# Changing a nanobody against a viral terminase

The starting design is a nanobody that lies across a largely helical surface of a terminase, or possibly one domain of it, from a viral metagenome.

Target sequence: MATDSYTYGLSREEGQRLLVYRRALSAARTLLPHSPATHEVTAALSLALLDLLNLRDERRRDESRHQEEEHVEAMREEASRG

Starting nanobody: QVQLVESGGGVVQPGRSLRLSCAASGSTSSIINMGWYRQAPGKQRELVASINTGDGGTNYADSVKGRFTISRDNSKNTMYLQMNSLKPEDTAVYYCYAEDASIPDDEPVEDLAYWGQGTQVTVSS

Backbone model:
Amino acid sequence: MATDSYTYGLSREEGQRLLVYRRALSAARTLLPHSPATHEVTAALSLALLDLLNLRDERRRDESRHQEEEHVEAMREEASRG
Amino acid sequence: QVQLVESGGGVVQPGRSLRLSCAASGSTSSIINMGWYRQAPGKQRELVASINTGDGGTNYADSVKGRFTISRDNSKNTMYLQMNSLKPEDTAVYYCYAEDASIPDDEPVEDLAYWGQGTQVTVSS
Repeated sequence: MATDSYTYGLSREEGQRLLVYRRALSAARTLLPHSPATHEVTAALSLALLDLLNLRDERRRDESRHQEEEHVEAMREEASRG
Repeated sequence: QVQLVESGGGVVQPGRSLRLSCAASGSTSSIINMGWYRQAPGKQRELVASINTGDGGTNYADSVKGRFTISRDNSKNTMYLQMNSLKPEDTAVYYCYAEDASIPDDEPVEDLAYWGQGTQVTVSS
């Protein structure tokens, strides 16, 4: 799995959703100053952004838990040898 | 380039009201949307209310409709959240945010908007 800024703290699927969000935001932004996005559009963008941040936070929490489990297991194996 | 400062949080009894303020300063001409989300410990971010700076339209979470009202002072780059009939379930840190059309779309996800520092609202009997 790629590990660049696109996937920084996100799964591949979450990264793809972020790209879709960014493209939608860019399209909405190109209408300024001529024709601002409507409140329906901006409300949808806000919800998507918060959902992405929530998904990222849940993934980071899960990854931290798994890394701690691996660290504890490694320490147990080391102690059993010594 | 944009700083957001919240105020108005506090501790109140159920059924009472609070008014939150969010003052935006800096380069605000490209802001397209402002609003609040809230987060209680161990919970996900919940969008509470937002207001579009162009058409003035608003959006509310179902859990606050009819009780909260978002508004914006057109002359001061300040928005308000009037929170009536507060319930213990409304207890959270409330953060204002602003979405800015000038932010490049290749920024990290947490930098695609400006975020306030948060103000605590506690509703306790």

Residues are numbered sequentially along each chain, not by an antibody scheme. The nanobody's framework residues Tyr37, Leu47 and Trp115 cover a leucine-rich patch around target Leu50, while its Arg45 forms a salt bridge with target Asp57. Its CDR2 loop sits by target His39, CDR1 and CDR3 both hydrogen-bond to target Ser46, and CDR3 reaches on to target Arg22 and Arg29.

All structures and outcomes here are computed, not measured, and may be mistaken. Each candidate is built from and compared with the template, the best design so far.

1. Q: What do Glu99→Leu and Ala101→Val do in CDR3? A: The candidate ranks better and becomes the template. Position 99 trades a hydrogen bond to target Ser46 for packing against that serine and Leu45. Val101 keeps the backbone hydrogen bond to target Arg29 and also reaches Leu32. Nonpolar side chains probably suit these target leucines, though neither change can take the credit alone.

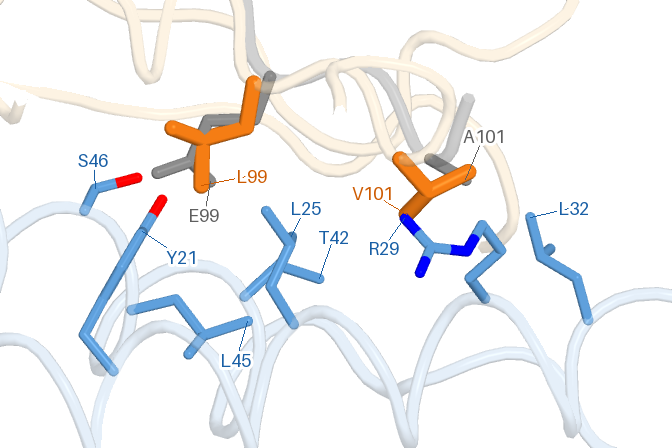
Glu99→Leu and Ala101→Val near target Arg29, Leu32, Leu45 and Ser46, with old side chains gray, new ones orange and target residues blue. The close-ups each come from a single predicted structure, whose polar contacts are dashed; the text goes by what most predictions agree on, which may be fewer bonds.

2. Q: How do Asn33→Lys in CDR1 and Asp105→Glu in CDR3 fare? A: The pair is far inferior by the score. In the template, Asn33 hydrogen-bonds to target Thr42 and Ser46, and Asp105 forms a salt bridge with target Arg29. The candidate cannot be placed reliably, so its contacts are unknown, but a long, charged lysine may fit poorly where asparagine sits.

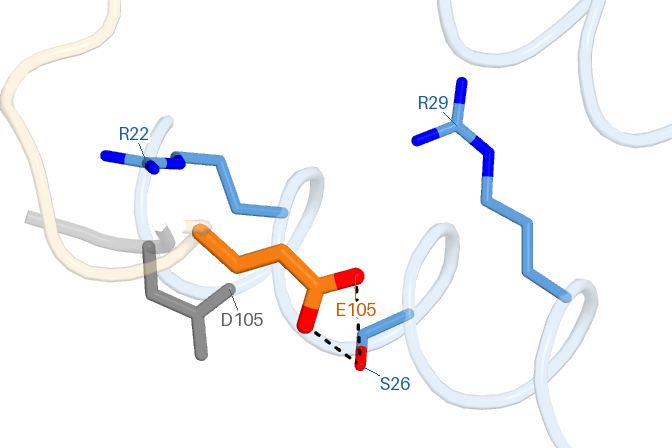
Asp105→Glu beside target Arg22, Ser26 and Arg29.

3. Q: What about Gly57→Phe in CDR2, with Glu110→Pro and Leu112→Ile in CDR3? A: This candidate ranks far worse, and its position on the target is uncertain. The template's Gly57 only grazes target His39, Glu110 pairs with target Arg56, and Leu112 rests on target Tyr21 and Leu49. Proline cannot supply that salt bridge and restricts the backbone, although either other change could also be costly.

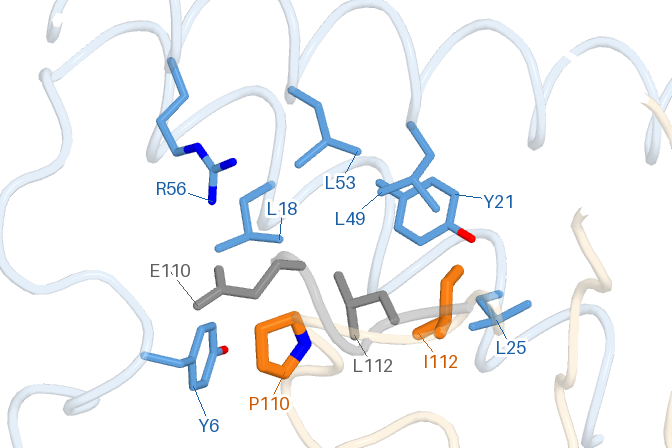
Glu110→Pro and Leu112→Ile, overlaid on the template's pose near target Tyr21, Leu49 and Arg56.

4. Q: What happens with Asn52→Phe in CDR2, together with Asp105→Glu? A: The result is far inferior by the score. Phe52 touches target Pro33, Thr38, His39 and Thr42, but gives up asparagine's hydrogen bonds to Thr42 and the Ala37 and Thr38 backbone. Binder Asn33, Arg45 and Asp55 lose hydrogen bonds too. Since Glu105 retains the bonds to target Arg22 and Arg29, the bulky ring is the likelier cause.

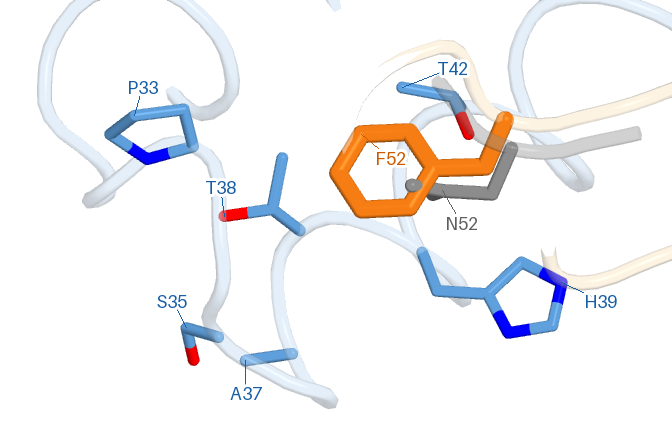
Asn52→Phe among target Pro33, Ala37, Thr38, His39 and Thr42.

5. Q: And Asn52→Ser on its own? A: It ranks better, and Ser52 joins the template. Serine keeps the hydrogen bond to the target's Ala37 backbone and the contact with His39, while dropping the bonds to Thr38 and Thr42. Binder Asp55 now meets target Thr38, and Val101 meets target Ala28. A smaller polar residue may let the loops settle closer, even though Asp55 ends up near the like charge of target Glu40.

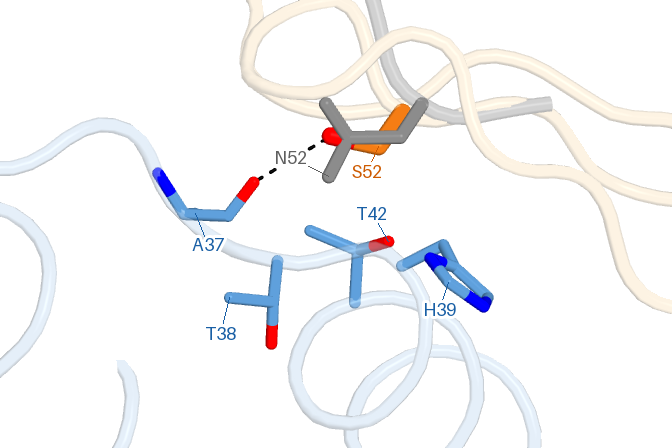
Asn52→Ser beside target Ala37, Thr38, His39 and Thr42.

6. Q: What comes of Ser52→Arg with Leu99→Glu? A: Together they rank far worse, and no dependable pose emerges. Arginine is probably too large for serine's place by target Ala37 and His39, while glutamate puts a charge back beside target Leu45. Either could contribute.

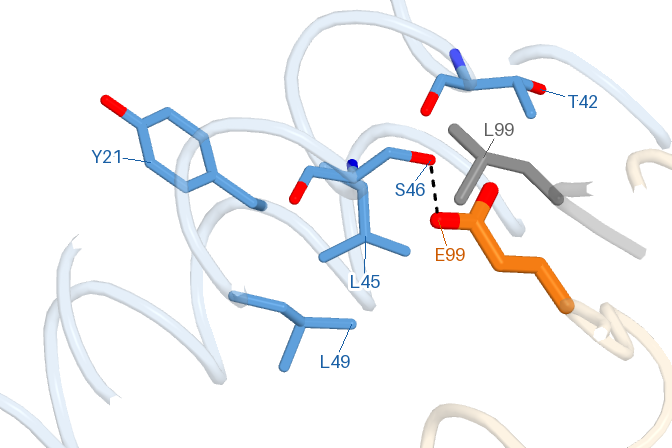
Leu99→Glu near target Leu45, Ser46 and Leu49.

7. Q: What does Asp105→Ile do alone? A: It ranks about the same, so the template stays. The salt bridge to target Arg29 and the backbone hydrogen bond to Arg22 give way to packing against Arg22. That salt bridge therefore seems dispensable, or else the new packing makes up for it.

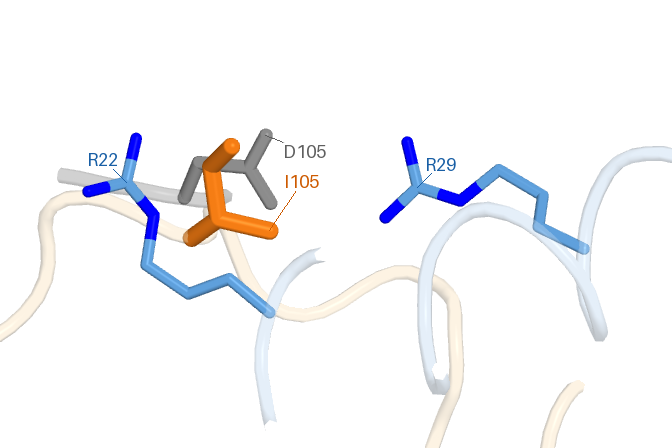
Asp105→Ile with target Arg22 and Arg29.

8. Q: How do Ser52→Val, Asp55→Asn and Val101→Pro compare with the template? A: They are inferior by the score. Val52 has no hydroxyl to bond with the target's Ala37 backbone, and Asn55 loses aspartate's hydrogen bonds to target His39, merely brushing Pro36. Pro101 leans on target Leu32 in place of Leu25, Ala28 and Arg29. The loss of CDR2's hydrogen bonds is a plausible cause, though it is not isolated.

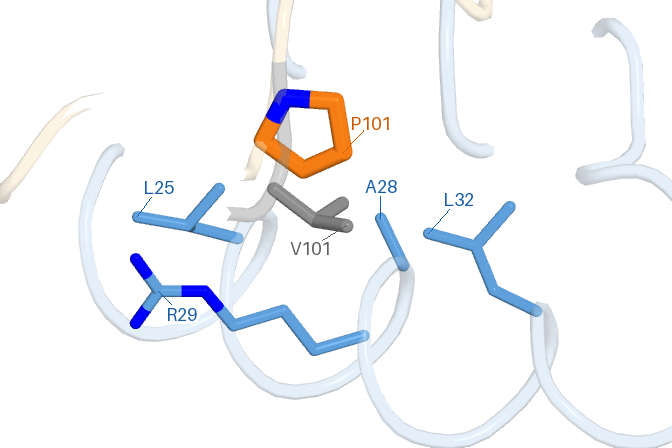
Val101→Pro near target Leu25, Ala28, Arg29 and Leu32.

9. Q: What follows from Gly57→Val, Asp105→Asn and Glu107→Ala? A: The candidate ranks worse. Val57 gains packing against target His39, and both CDR3 positions keep their backbone bonds to target Arg22. The salt bridge to target Arg29 goes, but Asp105→Ile tolerates that loss. It may matter more that binder Leu47 and Asn59 lose contact with target Ser46 and Ala43, respectively.

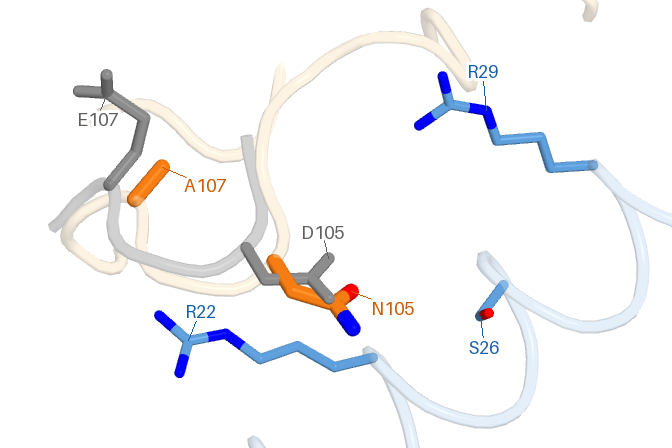
Asp105→Asn and Glu107→Ala beside target Arg22, Ser26 and Arg29.

10. Q: Where do Asn33→Thr and, at the base of CDR3, Tyr97→Leu leave the design? A: It is far inferior by the score, with no trustworthy placement. Both original residues hydrogen-bond to target Ser46, and Asn33 also bonds to target Thr42. Leucine lacks a polar group and threonine has a shorter reach, so this network probably suffers.

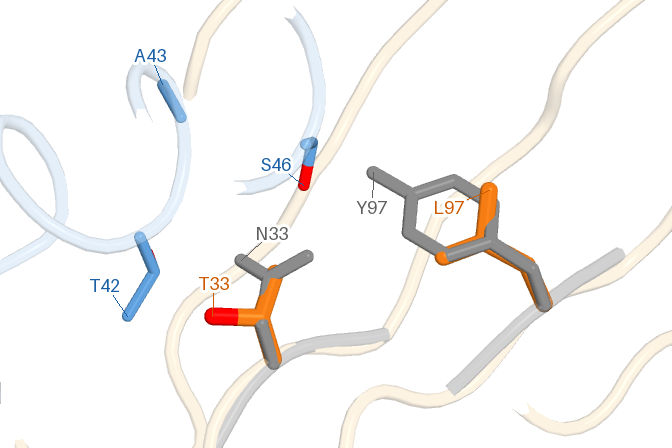
Asn33→Thr and Tyr97→Leu, overlaid on the template's pose by target Thr42, Ala43 and Ser46.

11. Q: What is the effect of Tyr97→His, Glu110→Gly and Ala113→Gly in CDR3? A: This set ranks far worse. His97 touches target Leu49 instead of bonding to Ser46, Gly110 forfeits the salt bridge to target Arg56, and Gly113 loses a faint contact with target Leu49. Binder Arg45 also sheds hydrogen bonds to target Leu53 and Asn54. New bonds elsewhere apparently do not compensate, and the glycines may loosen the loop.

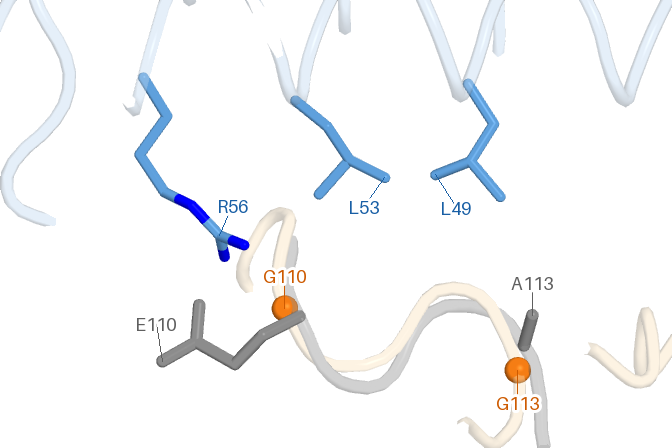
Glu110→Gly and Ala113→Gly near target Leu49, Leu53 and Arg56.

12. Q: How does Pro104→Ser fare in CDR3? A: It is about level by the score and is not kept. Neither residue makes lasting contact with the target, which fits the unchanged ranking.

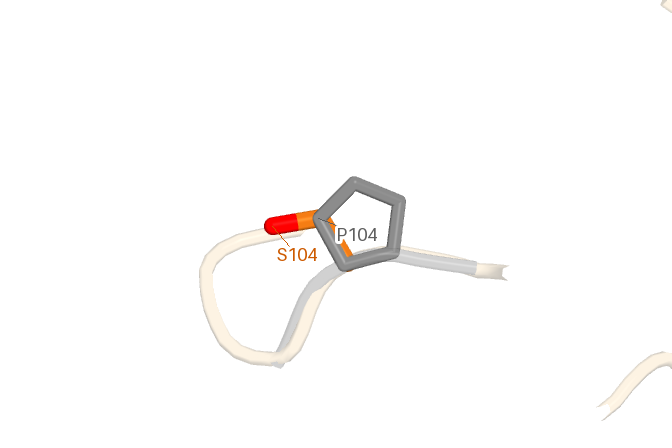
Pro104→Ser, with no target residue near enough to draw.

13. Q: What about Leu99→Phe with Asp105→Glu? A: The pair ranks worse. Phe99 keeps target Leu45 and reaches Tyr21 and Leu25, but leaves Ser46. Glu105 holds the salt bridge to target Arg29, yet both it and binder Glu107 lose their backbone bonds to target Arg22. The larger side chains may shift the loop, though the contacts give no clear cause.

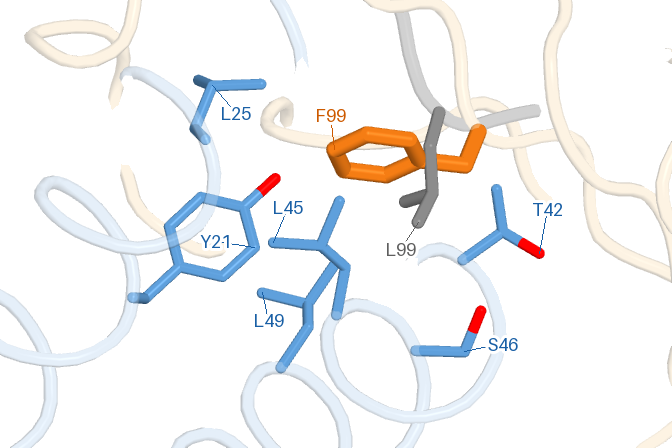
Leu99→Phe among target Tyr21, Leu25, Leu45 and Ser46.

14. Q: What do Ile103→Leu, Pro104→Ser and Asp106→His do together? A: The candidate is superior by the score, and all three enter the template. Position 103 moves its glancing contact from target Arg29 to Leu25, and Ser104 now nestles against target Leu25 and Ser26. His106 takes over backbone bonding to target Arg22 from binder Asp105 and Glu107. Since Pro104→Ser alone is neutral, the gain probably involves its neighbors rearranging the loop.

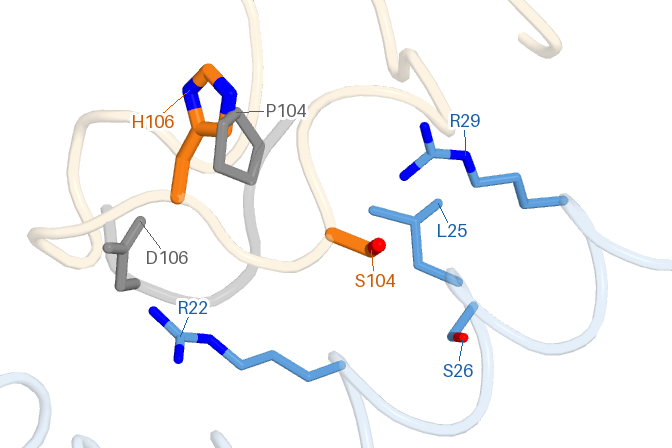
Pro104→Ser and Asp106→His near target Arg22, Leu25 and Ser26, with the earlier binder overlaid on the new pose.

15. Q: What happens with Leu112→Tyr? A: It ranks far worse. Tyrosine still touches target Tyr21 and Leu49 and adds Leu18, but the backbone hydrogen bond to Tyr21 disappears. Binder Ser104 also leaves target Ser26, and His106 loses its bond to target Arg22. The larger ring seems to displace CDR3.

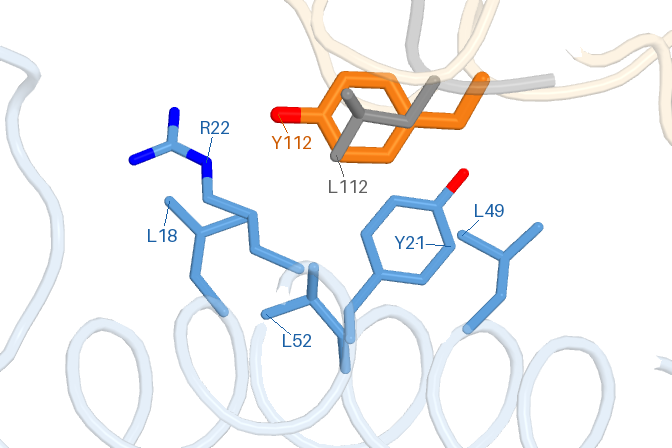
Leu112→Tyr among target Leu18, Tyr21, Arg22 and Leu49.

16. Q: How do Leu99→Lys, Leu103→Trp and Glu110→Thr turn out? A: By the score they are far inferior, and the pose is unresolved. Lysine brings a charge to the position facing target Leu45, tryptophan adds bulk where leucine only skims target Leu25, and threonine cannot form the salt bridge to target Arg56. Any of these may be responsible.

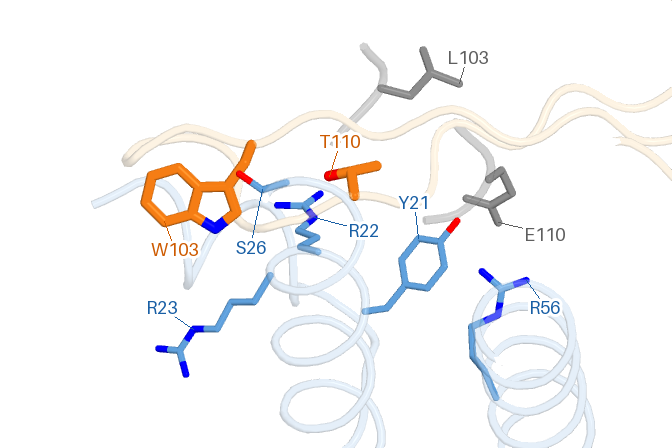
Leu103→Trp and Glu110→Thr, overlaid on the template's pose near target Arg22, Ser26 and Arg56.

The best design overall is candidate 14, which carries Asn52→Ser, Glu99→Leu, Ala101→Val, Ile103→Leu, Pro104→Ser and Asp106→His. It ranks far better than the start, and its interface is predicted with confidence.

Final nanobody: QVQLVESGGGVVQPGRSLRLSCAASGSTSSIINMGWYRQAPGKQRELVASISTGDGGTNYADSVKGRFTISRDNSKNTMYLQMNSLKPEDTAVYYCYALDVSLSDHEPVEDLAYWGQGTQVTVSS

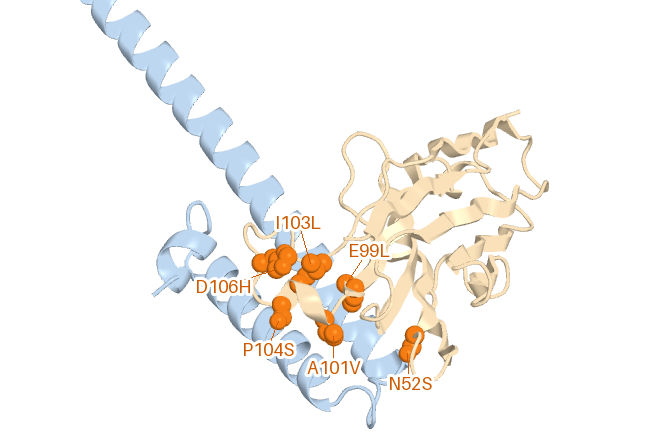
The whole final complex, with the target pale blue, the binder pale orange and side chains that differ from the start as orange spheres.

So what does this target want from a binder? The modelled interface rests on binder Tyr37, Leu47 and Trp115 over the target's leucine patch, with Arg45 pairing with target Asp57, although no candidate tests these positions. Around target His39, Thr42 and Ser46, the predictions favor hydrogen-bonding side chains: Asn33, Asp55, Tyr97 and a small serine at 52. In CDR3 they favor medium-sized nonpolar residues at 99, 101 and 112, a glutamate at 110 facing target Arg56, and a loop that lays Ser104 against the helix. The charge at 105 appears optional.

The predictions disfavor bulk at 52, tyrosine at 112, a charge or an aromatic ring at 99, and removing the hydrogen bonds that Asn33 and Tyr97 make to target Ser46. Serine over asparagine at 52 and leucine over tyrosine at 112 are the clearest preferences, since each is tested alone. The others are inferred from changes made together.